# Shaping a helical minibinder against a LytTR family regulator

The surface this binder covers is made mostly of strands and loops, where aromatic and aliphatic side chains lie among polar groups and several arginines. It belongs to a LytTR family transcriptional regulator from Butyrivibrio sp.

Target sequence: MITFPFVGGERGIEPENIIYVQTDRRLNVFHVSEGEKEVQYRLYKKLDEIEGTLLPYGFVRCHRSYLINLRYVAKVSNYLLTLKTGEAFTIPRARYKWVKEQYVSWKNVDDTHSVLSGEWSGFE

The starting design is a helical minibinder of 66 residues that meets the target mainly through helices 2 and 3.

Starting sequence: DDEEEDDRFFRRLYRALRRMPNADVEAINEALERIGEEMGVSDAQWARILRRAARLILRWLRRRQQ

Co-folded model of the target and the binder:
């Protein structure tokens, strides 16, 4: 759990529930999975600082305006990043190779973790 | 307003794409980036544009595979 000073009040958010963060003028908008719904929270803080806070939790800065949680990425191909939720984003040409490498690296660790943790169903 | 700003951007993009009927995804991305530089697109506008452009490209890819 990480506490953020969102507009409207301080709130603790689990990083695995943050789908992505996007720039909106002077704010950054957190898109958060809460049950069946996606909810938005707004924060006065530079995306560079938010990236620093979220980097240990599997986030990738695919564009200067977007920070995306790799847990929610379904595919990175053809200069596109597609989320498991169906949303898609273009990736700048200059960043594409690096973003693809981060996703492949994440996928390999995640796949290894799933195979090695045969007790996954026991923790659910 | 944001919709009007974004529509101006995509009107330019569509005009460019009409001149490139055989554009691949890389060429579309190049046009996106060039037009964004020319128009001085802000970070906030880019955040909106990247999603809409992705939908356009996905639709374009589906048509070419049919």
């Amino acid at each position: 759990m990480i506490t953020f000073p969102f507009v409207g009040g301080e709130r603790g958010i689990e990083p695995e529930n943050i789908i992505y963060v996007q720039t909106d003028r002077r704010l950054n908008v957190f898109h958060v999975s809460e049950g069946e719904k996606e909810v938005q929270y707004r924060l006065y803080k530079k995306l560079d600082e938010i990236e620093g806070t979220l980097l240990p939790y599997g986030f990738v800065r695919c564009h200067r305006s977007y920070l995306i949680n790799l847990r929610y990425v379904a595919k990175v191909s053809n200069y596109l990043l597609t989320l498991k939720t169906g949303e898609a984003f273009t990736i700048p040409r200059a960043r594409y190779k690096w973003v693809k490498e981060q996703y492949v690296s994440w996928k390999n660790v995640d796949d290894t973790h799933s195979v090695l943790s045969g007790e996954w169903s026991g923790f659910e | 307003d944001d919709e009007e700003e974004d529509d101006r951007f995509f009107r330019r993009l569509y005009r460019a794409l009409r001149r490139m009927p055989n554009a691949d995804v890389e060429a579309i991305n190049e046009a996106l980036e060039r037009i964004g530089e020319e128009m001085g697109v802000s970070d906030a506008q880019w955040a909106r544009i990247l999603r809409r452009a992705a939908r356009l490209i996905l639709r374009w890819l589906r048509r070419r595979q049919q």

All structures and binding outcomes here are computed, with nothing measured. Each design makes one swap in the current lead, the best binder so far, beginning with the starting sequence.

## D43->E

Problem: In helix 3, binder D43 touches target T23, forms a salt bridge with R64 and hydrogen-bonds through its backbone to S65. Can glutamate take its place?

Solution: The swap is predicted to be severely damaging, and the binder has no reliable placement. The charge is unchanged, so the extra length is the likely trouble.

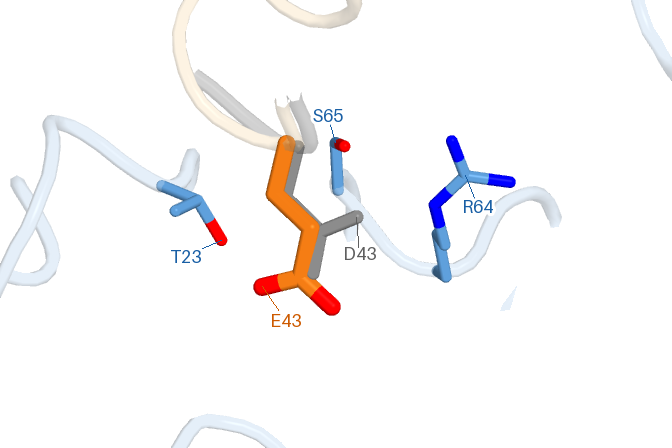
D43->E near target T23, R64 and S65, with the old side chain gray, the new one orange and target residues blue. Dashes in these pictures mark polar contacts in a single prediction; the text follows the consensus of the predictions, so the two can differ.

## W46->G

Problem: Binder W46, in helix 3, rests against target H63. What happens when glycine removes the side chain?

Solution: Heavy damage is predicted, leaving the binding position uncertain. Glycine offers no ring for packing and may also loosen the helix.

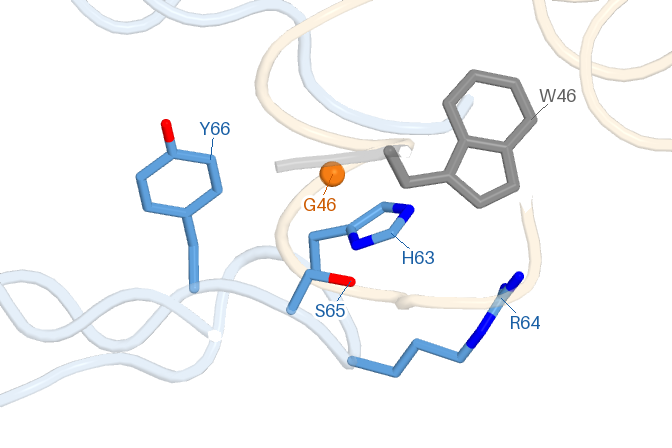
W46->G, laid onto the earlier design's pose, beside target H63, R64, S65 and Y66.

## D43->P

Problem: Binder D43 contacts target T23, R64 and S65. How does proline fare here?

Solution: It is predicted to be damaging, though less so than glutamate. P43 keeps the T23 contact and backbone bond to S65 but loses R64, while binder R51 trades its hydrogen bond to target Y66 for packing. A compact residue seems to preserve the fit, with aspartate's salt bridge adding to it.

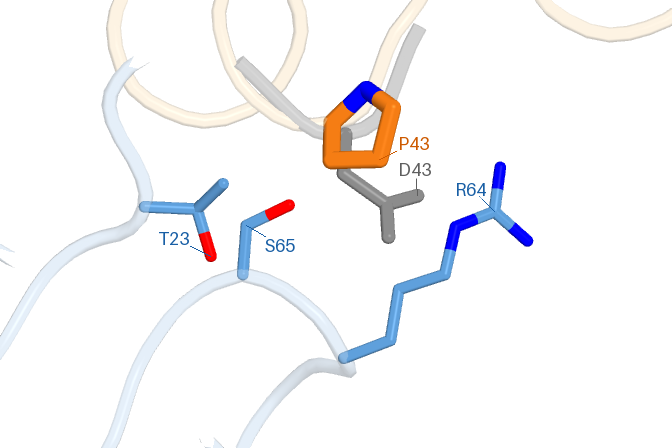
D43->P beside target T23, R64 and S65.

## E33->L

Problem: In helix 2, binder E33 forms a salt bridge with target R93 and hydrogen-bonds to its backbone. What does leucine do?

Solution: The prediction is strongly damaging, with no dependable bound arrangement. Leucine can make neither polar interaction, which probably explains the loss.

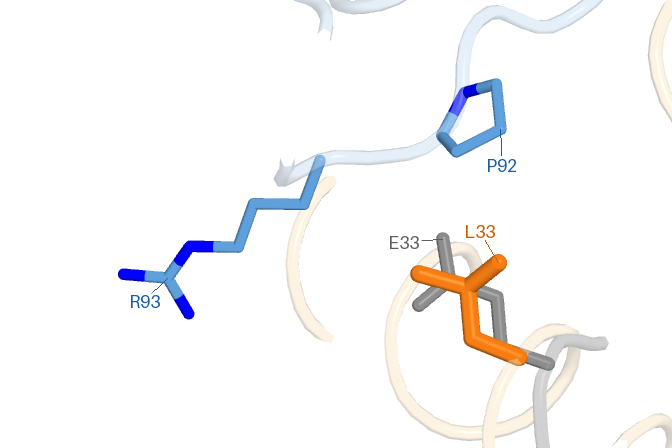
E33->L beside target P92 and R93.

## L50->F

Problem: Binder L50, in helix 3, sits against target H63 and Y66 and shares a backbone hydrogen bond with T90. Does phenylalanine suit this spot?

Solution: Phenylalanine is predicted to be highly damaging, and the complex becomes uncertain. Although hydrophobic, its rigid ring may not fit the space leucine fills.

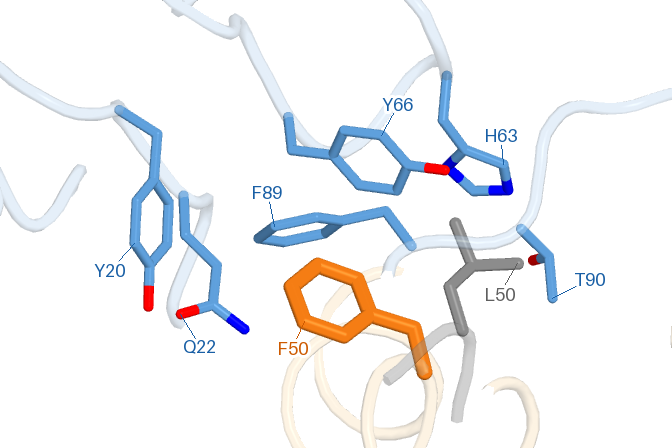
L50->F among target H63, Y66, F89 and T90.

## N29->M

Problem: Binder N29, in helix 2, lies against target R93. What follows from putting methionine there?

Solution: Severe damage is predicted, with no trustworthy pose. A short polar amide may suit the arginine's surroundings better than a longer nonpolar chain.

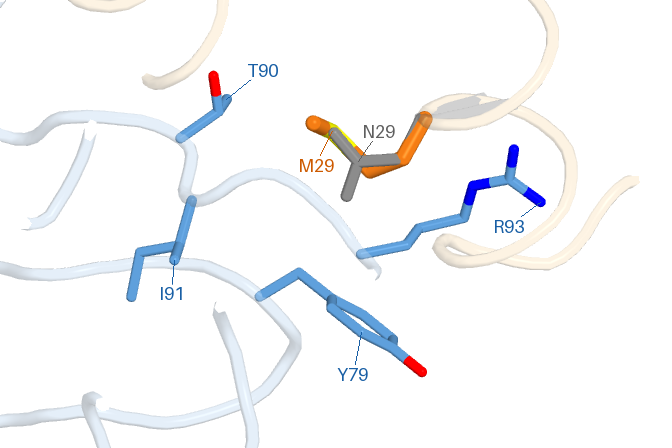
N29->M, overlaid on the earlier pose, near target Y79, T90, I91 and R93.

## L50->W

Problem: Can tryptophan replace binder L50 against target H63 and Y66?

Solution: This swap is predicted to be very damaging, and the binder cannot be placed with confidence. As with phenylalanine, the ring is probably too bulky.

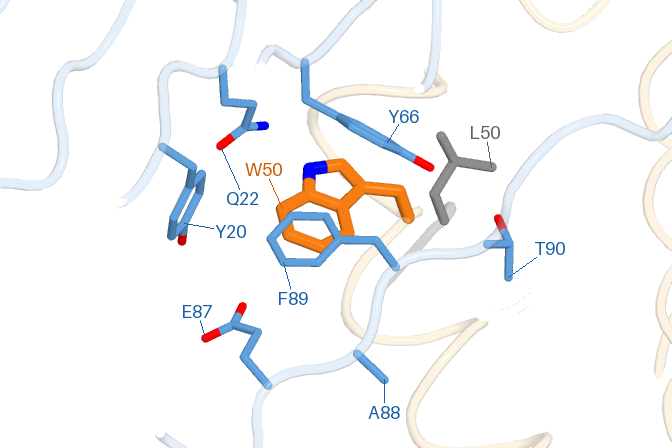
L50->W among target Y20, Q22, Y66, F89 and T90.

## A44->G

Problem: Binder A44, in helix 3, touches target loop residue R25 and neighboring D24. How much does its methyl group matter?

Solution: Glycine is predicted to be tolerated, with no clear change, so the current lead stays. G44 only grazes target T23 and R25. Binder V25 shifts from target Y79 to N78, and binder N29 gains a hydrogen bond to the target I91 backbone. These adjustments may offset a small loss of packing.

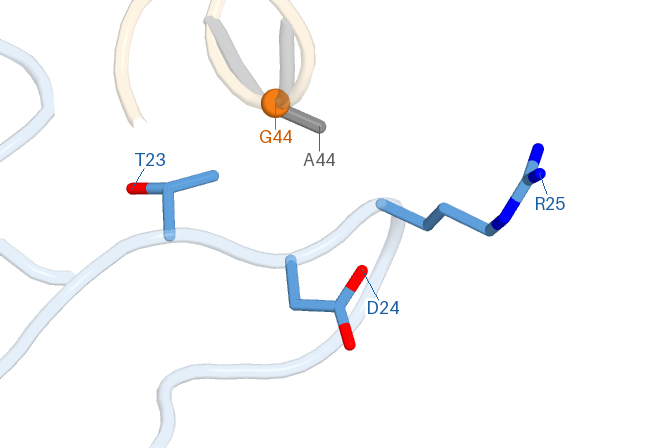
A44->G beside target T23, D24 and R25.

## L61->E

Problem: Binder L61, late in helix 3, only brushes target N78 and L80. What does glutamate change?

Solution: The swap is predicted to be advantageous, and this design becomes the current lead. E61 hydrogen-bonds to target N78. Binder V25 also reaches N78, and binder R51 gains a hydrogen bond to target Y20. A polar group likely makes better use of this edge than a loosely engaged leucine.

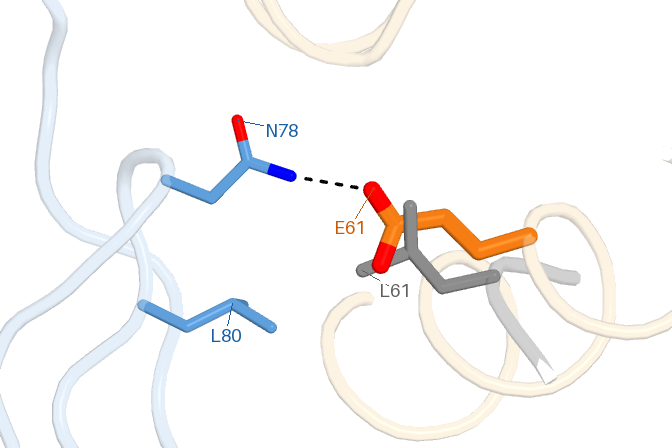
L61->E beside target N78 and L80.

## W46->G with E61 present

Problem: In the new lead, binder W46 still leans on target H63. How does glycine fare now?

Solution: Again it is predicted to be severely damaging. G46 makes no consistent target contact, and binder R51 loses its bond to target Y20, although binder A47 gains contact with target Q22. Both glycine designs suggest that the tryptophan supports the interface.

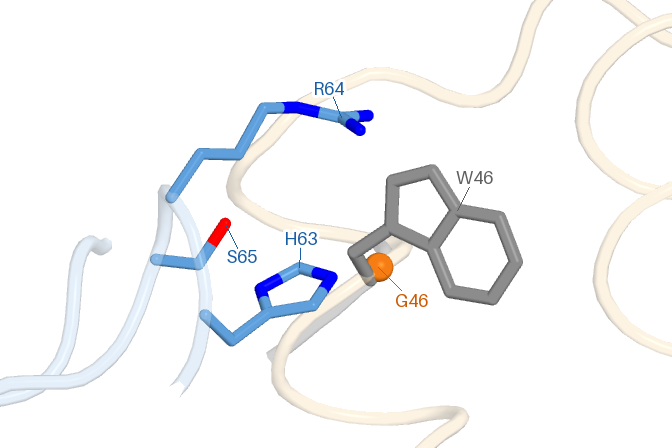
W46->G beside target H63, R64 and S65.

## A47->Y

Problem: Binder A47, in helix 3, touches target Y66 and hydrogen-bonds to it through the backbone. What does tyrosine bring?

Solution: The predicted effect is strongly damaging. Y47 hydrogen-bonds to target Y20 and contacts Q22 and F89, but no longer engages Y66. Hydrogen bonds also vanish from binder D43 to target S65 and from binder R51 to target Q22 and Y66. The ring apparently gains its contacts by displacing more useful ones.

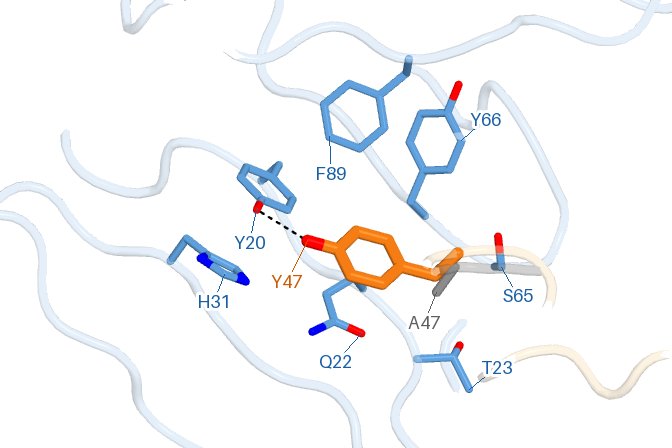
A47->Y among target Y20, Q22, S65, Y66 and F89.

## A54->W

Problem: Binder A54, in helix 3, faces target strand residues A88 and F89. How does tryptophan behave there?

Solution: It is predicted to be highly damaging, and no convincing complex emerges. The helix probably runs too close to the strand to admit an indole ring.

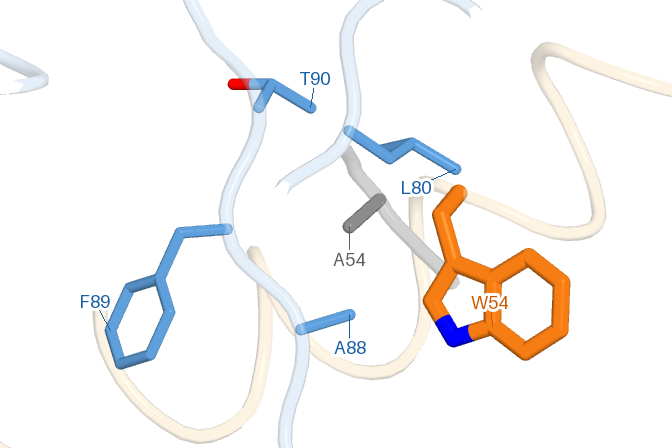
A54->W beside target L80, A88, F89 and T90.

## A53->N

Problem: Binder A53, in helix 3, makes only glancing contact with target T90. What happens with asparagine?

Solution: Asparagine is predicted to be advantageous and joins E61 in the current lead. N53 hydrogen-bonds to T90. The backbones of binder L50 and A54 gain bonds to T90 too, and L50 now nestles against it, while binder R51 loses its bond to target Y66. The amide plausibly helps seat the helix against this polar strand residue.

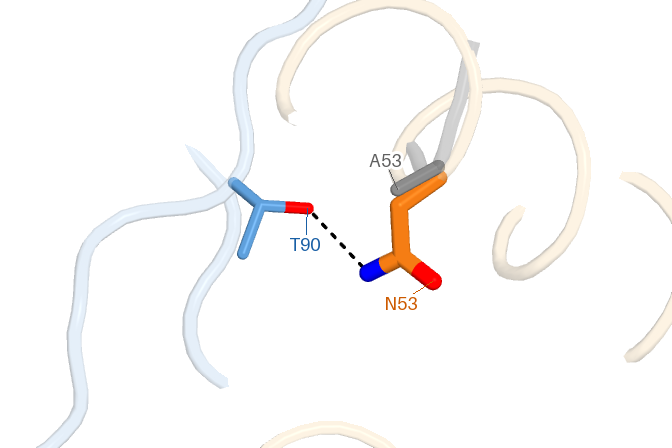
A53->N beside target T90.

## L50->K

Problem: Binder L50 now contacts target H63, Y66 and T90. Can flexible lysine do the same job?

Solution: Severe damage is predicted, with the pose unresolved. Lysine likely puts charge where nonpolar packing is needed. Together with the aromatic swaps, this suggests that both shape and hydrophobicity matter.

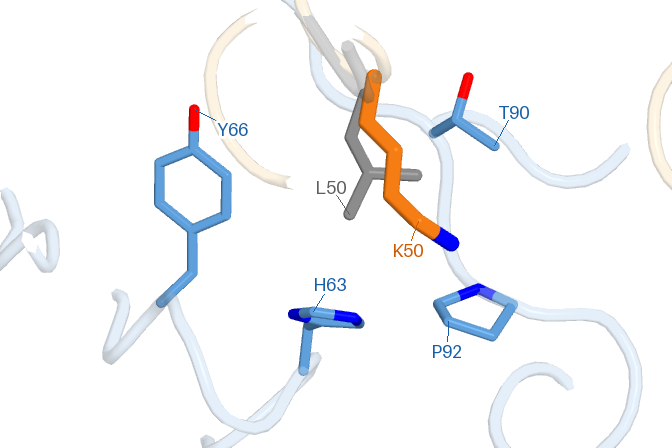
L50->K, overlaid on the earlier pose, near target H63, Y66, T90 and P92.

## N29->M with N53 and E61 present

Problem: Binder N29 still touches target R93. What does methionine do in this lead?

Solution: It remains highly damaging in the prediction, again without a reliable placement. The repeat suggests a local preference for asparagine that the helix 3 swaps do not relieve.

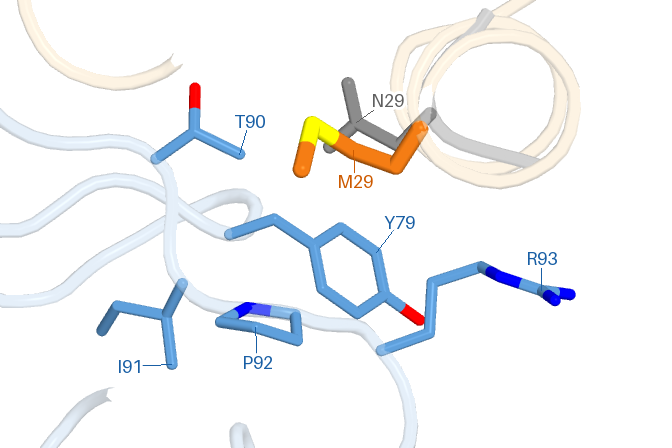
N29->M, overlaid on the earlier pose, near target Y79, I91, P92 and R93.

## E33->D

Problem: Binder E33 touches target P92 and holds R93 through both side chain and backbone. Is the shorter aspartate equivalent?

Solution: Shortening is predicted to be strongly damaging. D33 scarcely reaches either residue, and binder N29 loses contact with R93, although binder E26 forms a new salt bridge to it. Taken with the leucine design, this implies that both charge and reach are needed.

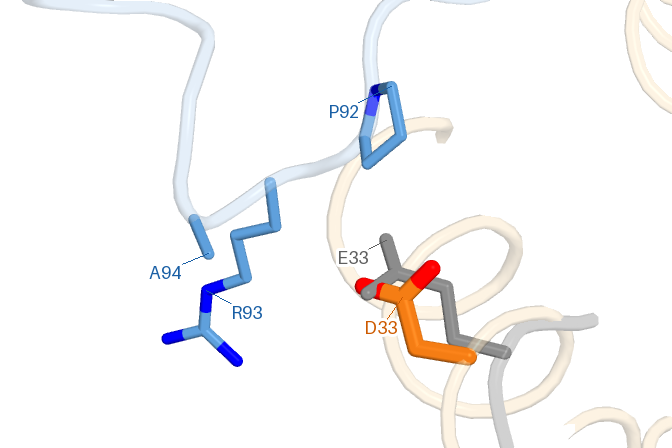
E33->D beside target P92, R93 and A94.

## A54->Y

Problem: Binder A54 meets target A88 and F89, and its backbone now bonds to T90. Does tyrosine suit the position?

Solution: Tyrosine is predicted to be very damaging, leaving the binding mode in doubt. Like tryptophan, it probably crowds the strand.

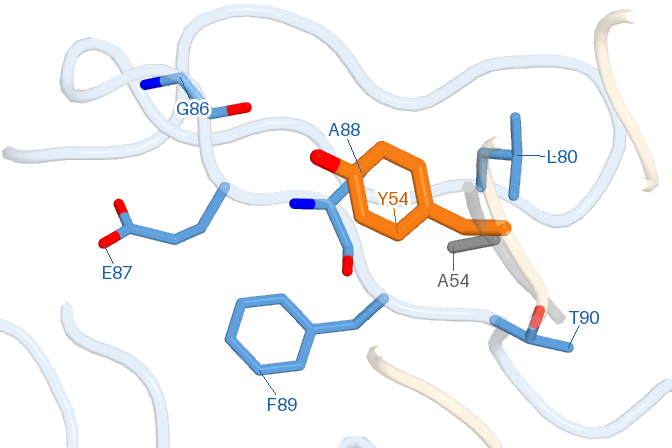
A54->Y, overlaid on the earlier pose, near target L80, A88, F89 and T90.

## L58->R

Problem: Binder L58, in helix 3, makes hydrophobic contact with target L80. What does arginine do here?

Solution: The swap is predicted to be tolerated, without clear gain, and is not carried forward. R58 keeps the L80 contact and hydrogen-bonds to the target G86 backbone. Its aliphatic stem probably stands in for leucine, but the contacts do not explain why the added bond brings no benefit.

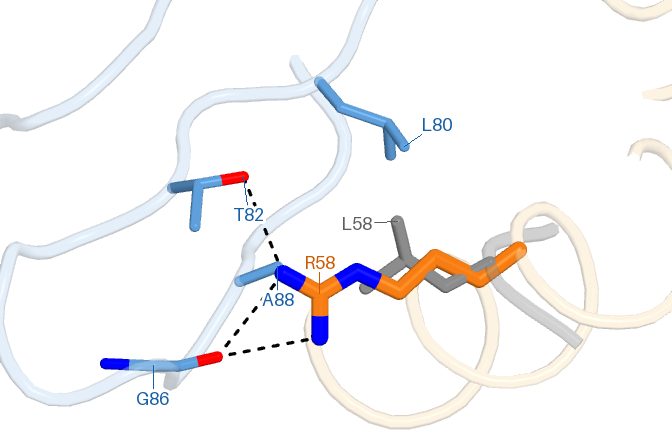
L58->R beside target L80, T82, G86 and A88.

## A53->N + L61->E

The best design overall carries A53->N + L61->E, a combination predicted to be strongly advantageous over the start.

Final sequence: DDEEEDDRFFRRLYRALRRMPNADVEAINEALERIGEEMGVSDAQWARILRRNARLILRWERRRQQ

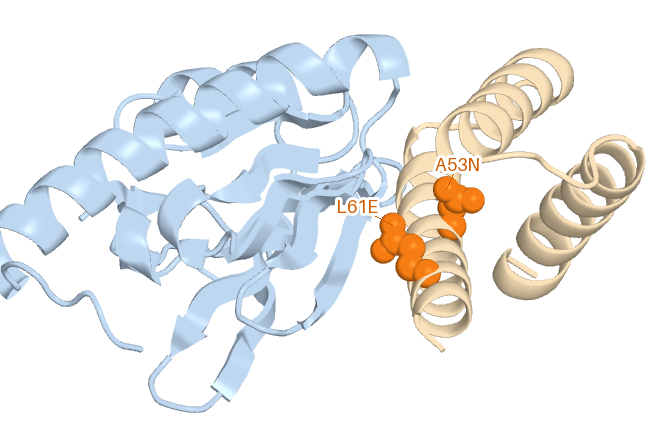
The final complex, with the target pale blue, the binder pale orange and the side chains changed by A53->N + L61->E as orange spheres.

What does this target want from a binder? The predictions favor a closely fitted helix 3, with tryptophan at 46 against target H63, leucine at 50 against target H63 and Y66, and small residues at 47 and 54. They favor acids of particular lengths, binder D43 for target R64 and binder E33 for target R93, with a short polar residue at binder position 29.

The predicted gains come from giving marginal contacts a hydrogen bond, binder N53 to target T90 and binder E61 to target N78. Binder positions 44 and 58 appear more forgiving. The predictions disfavor aromatic swaps at 47, 50 and 54, lysine at 50, glycine at 46, methionine at 29, and removing or resizing the acids at 33 and 43.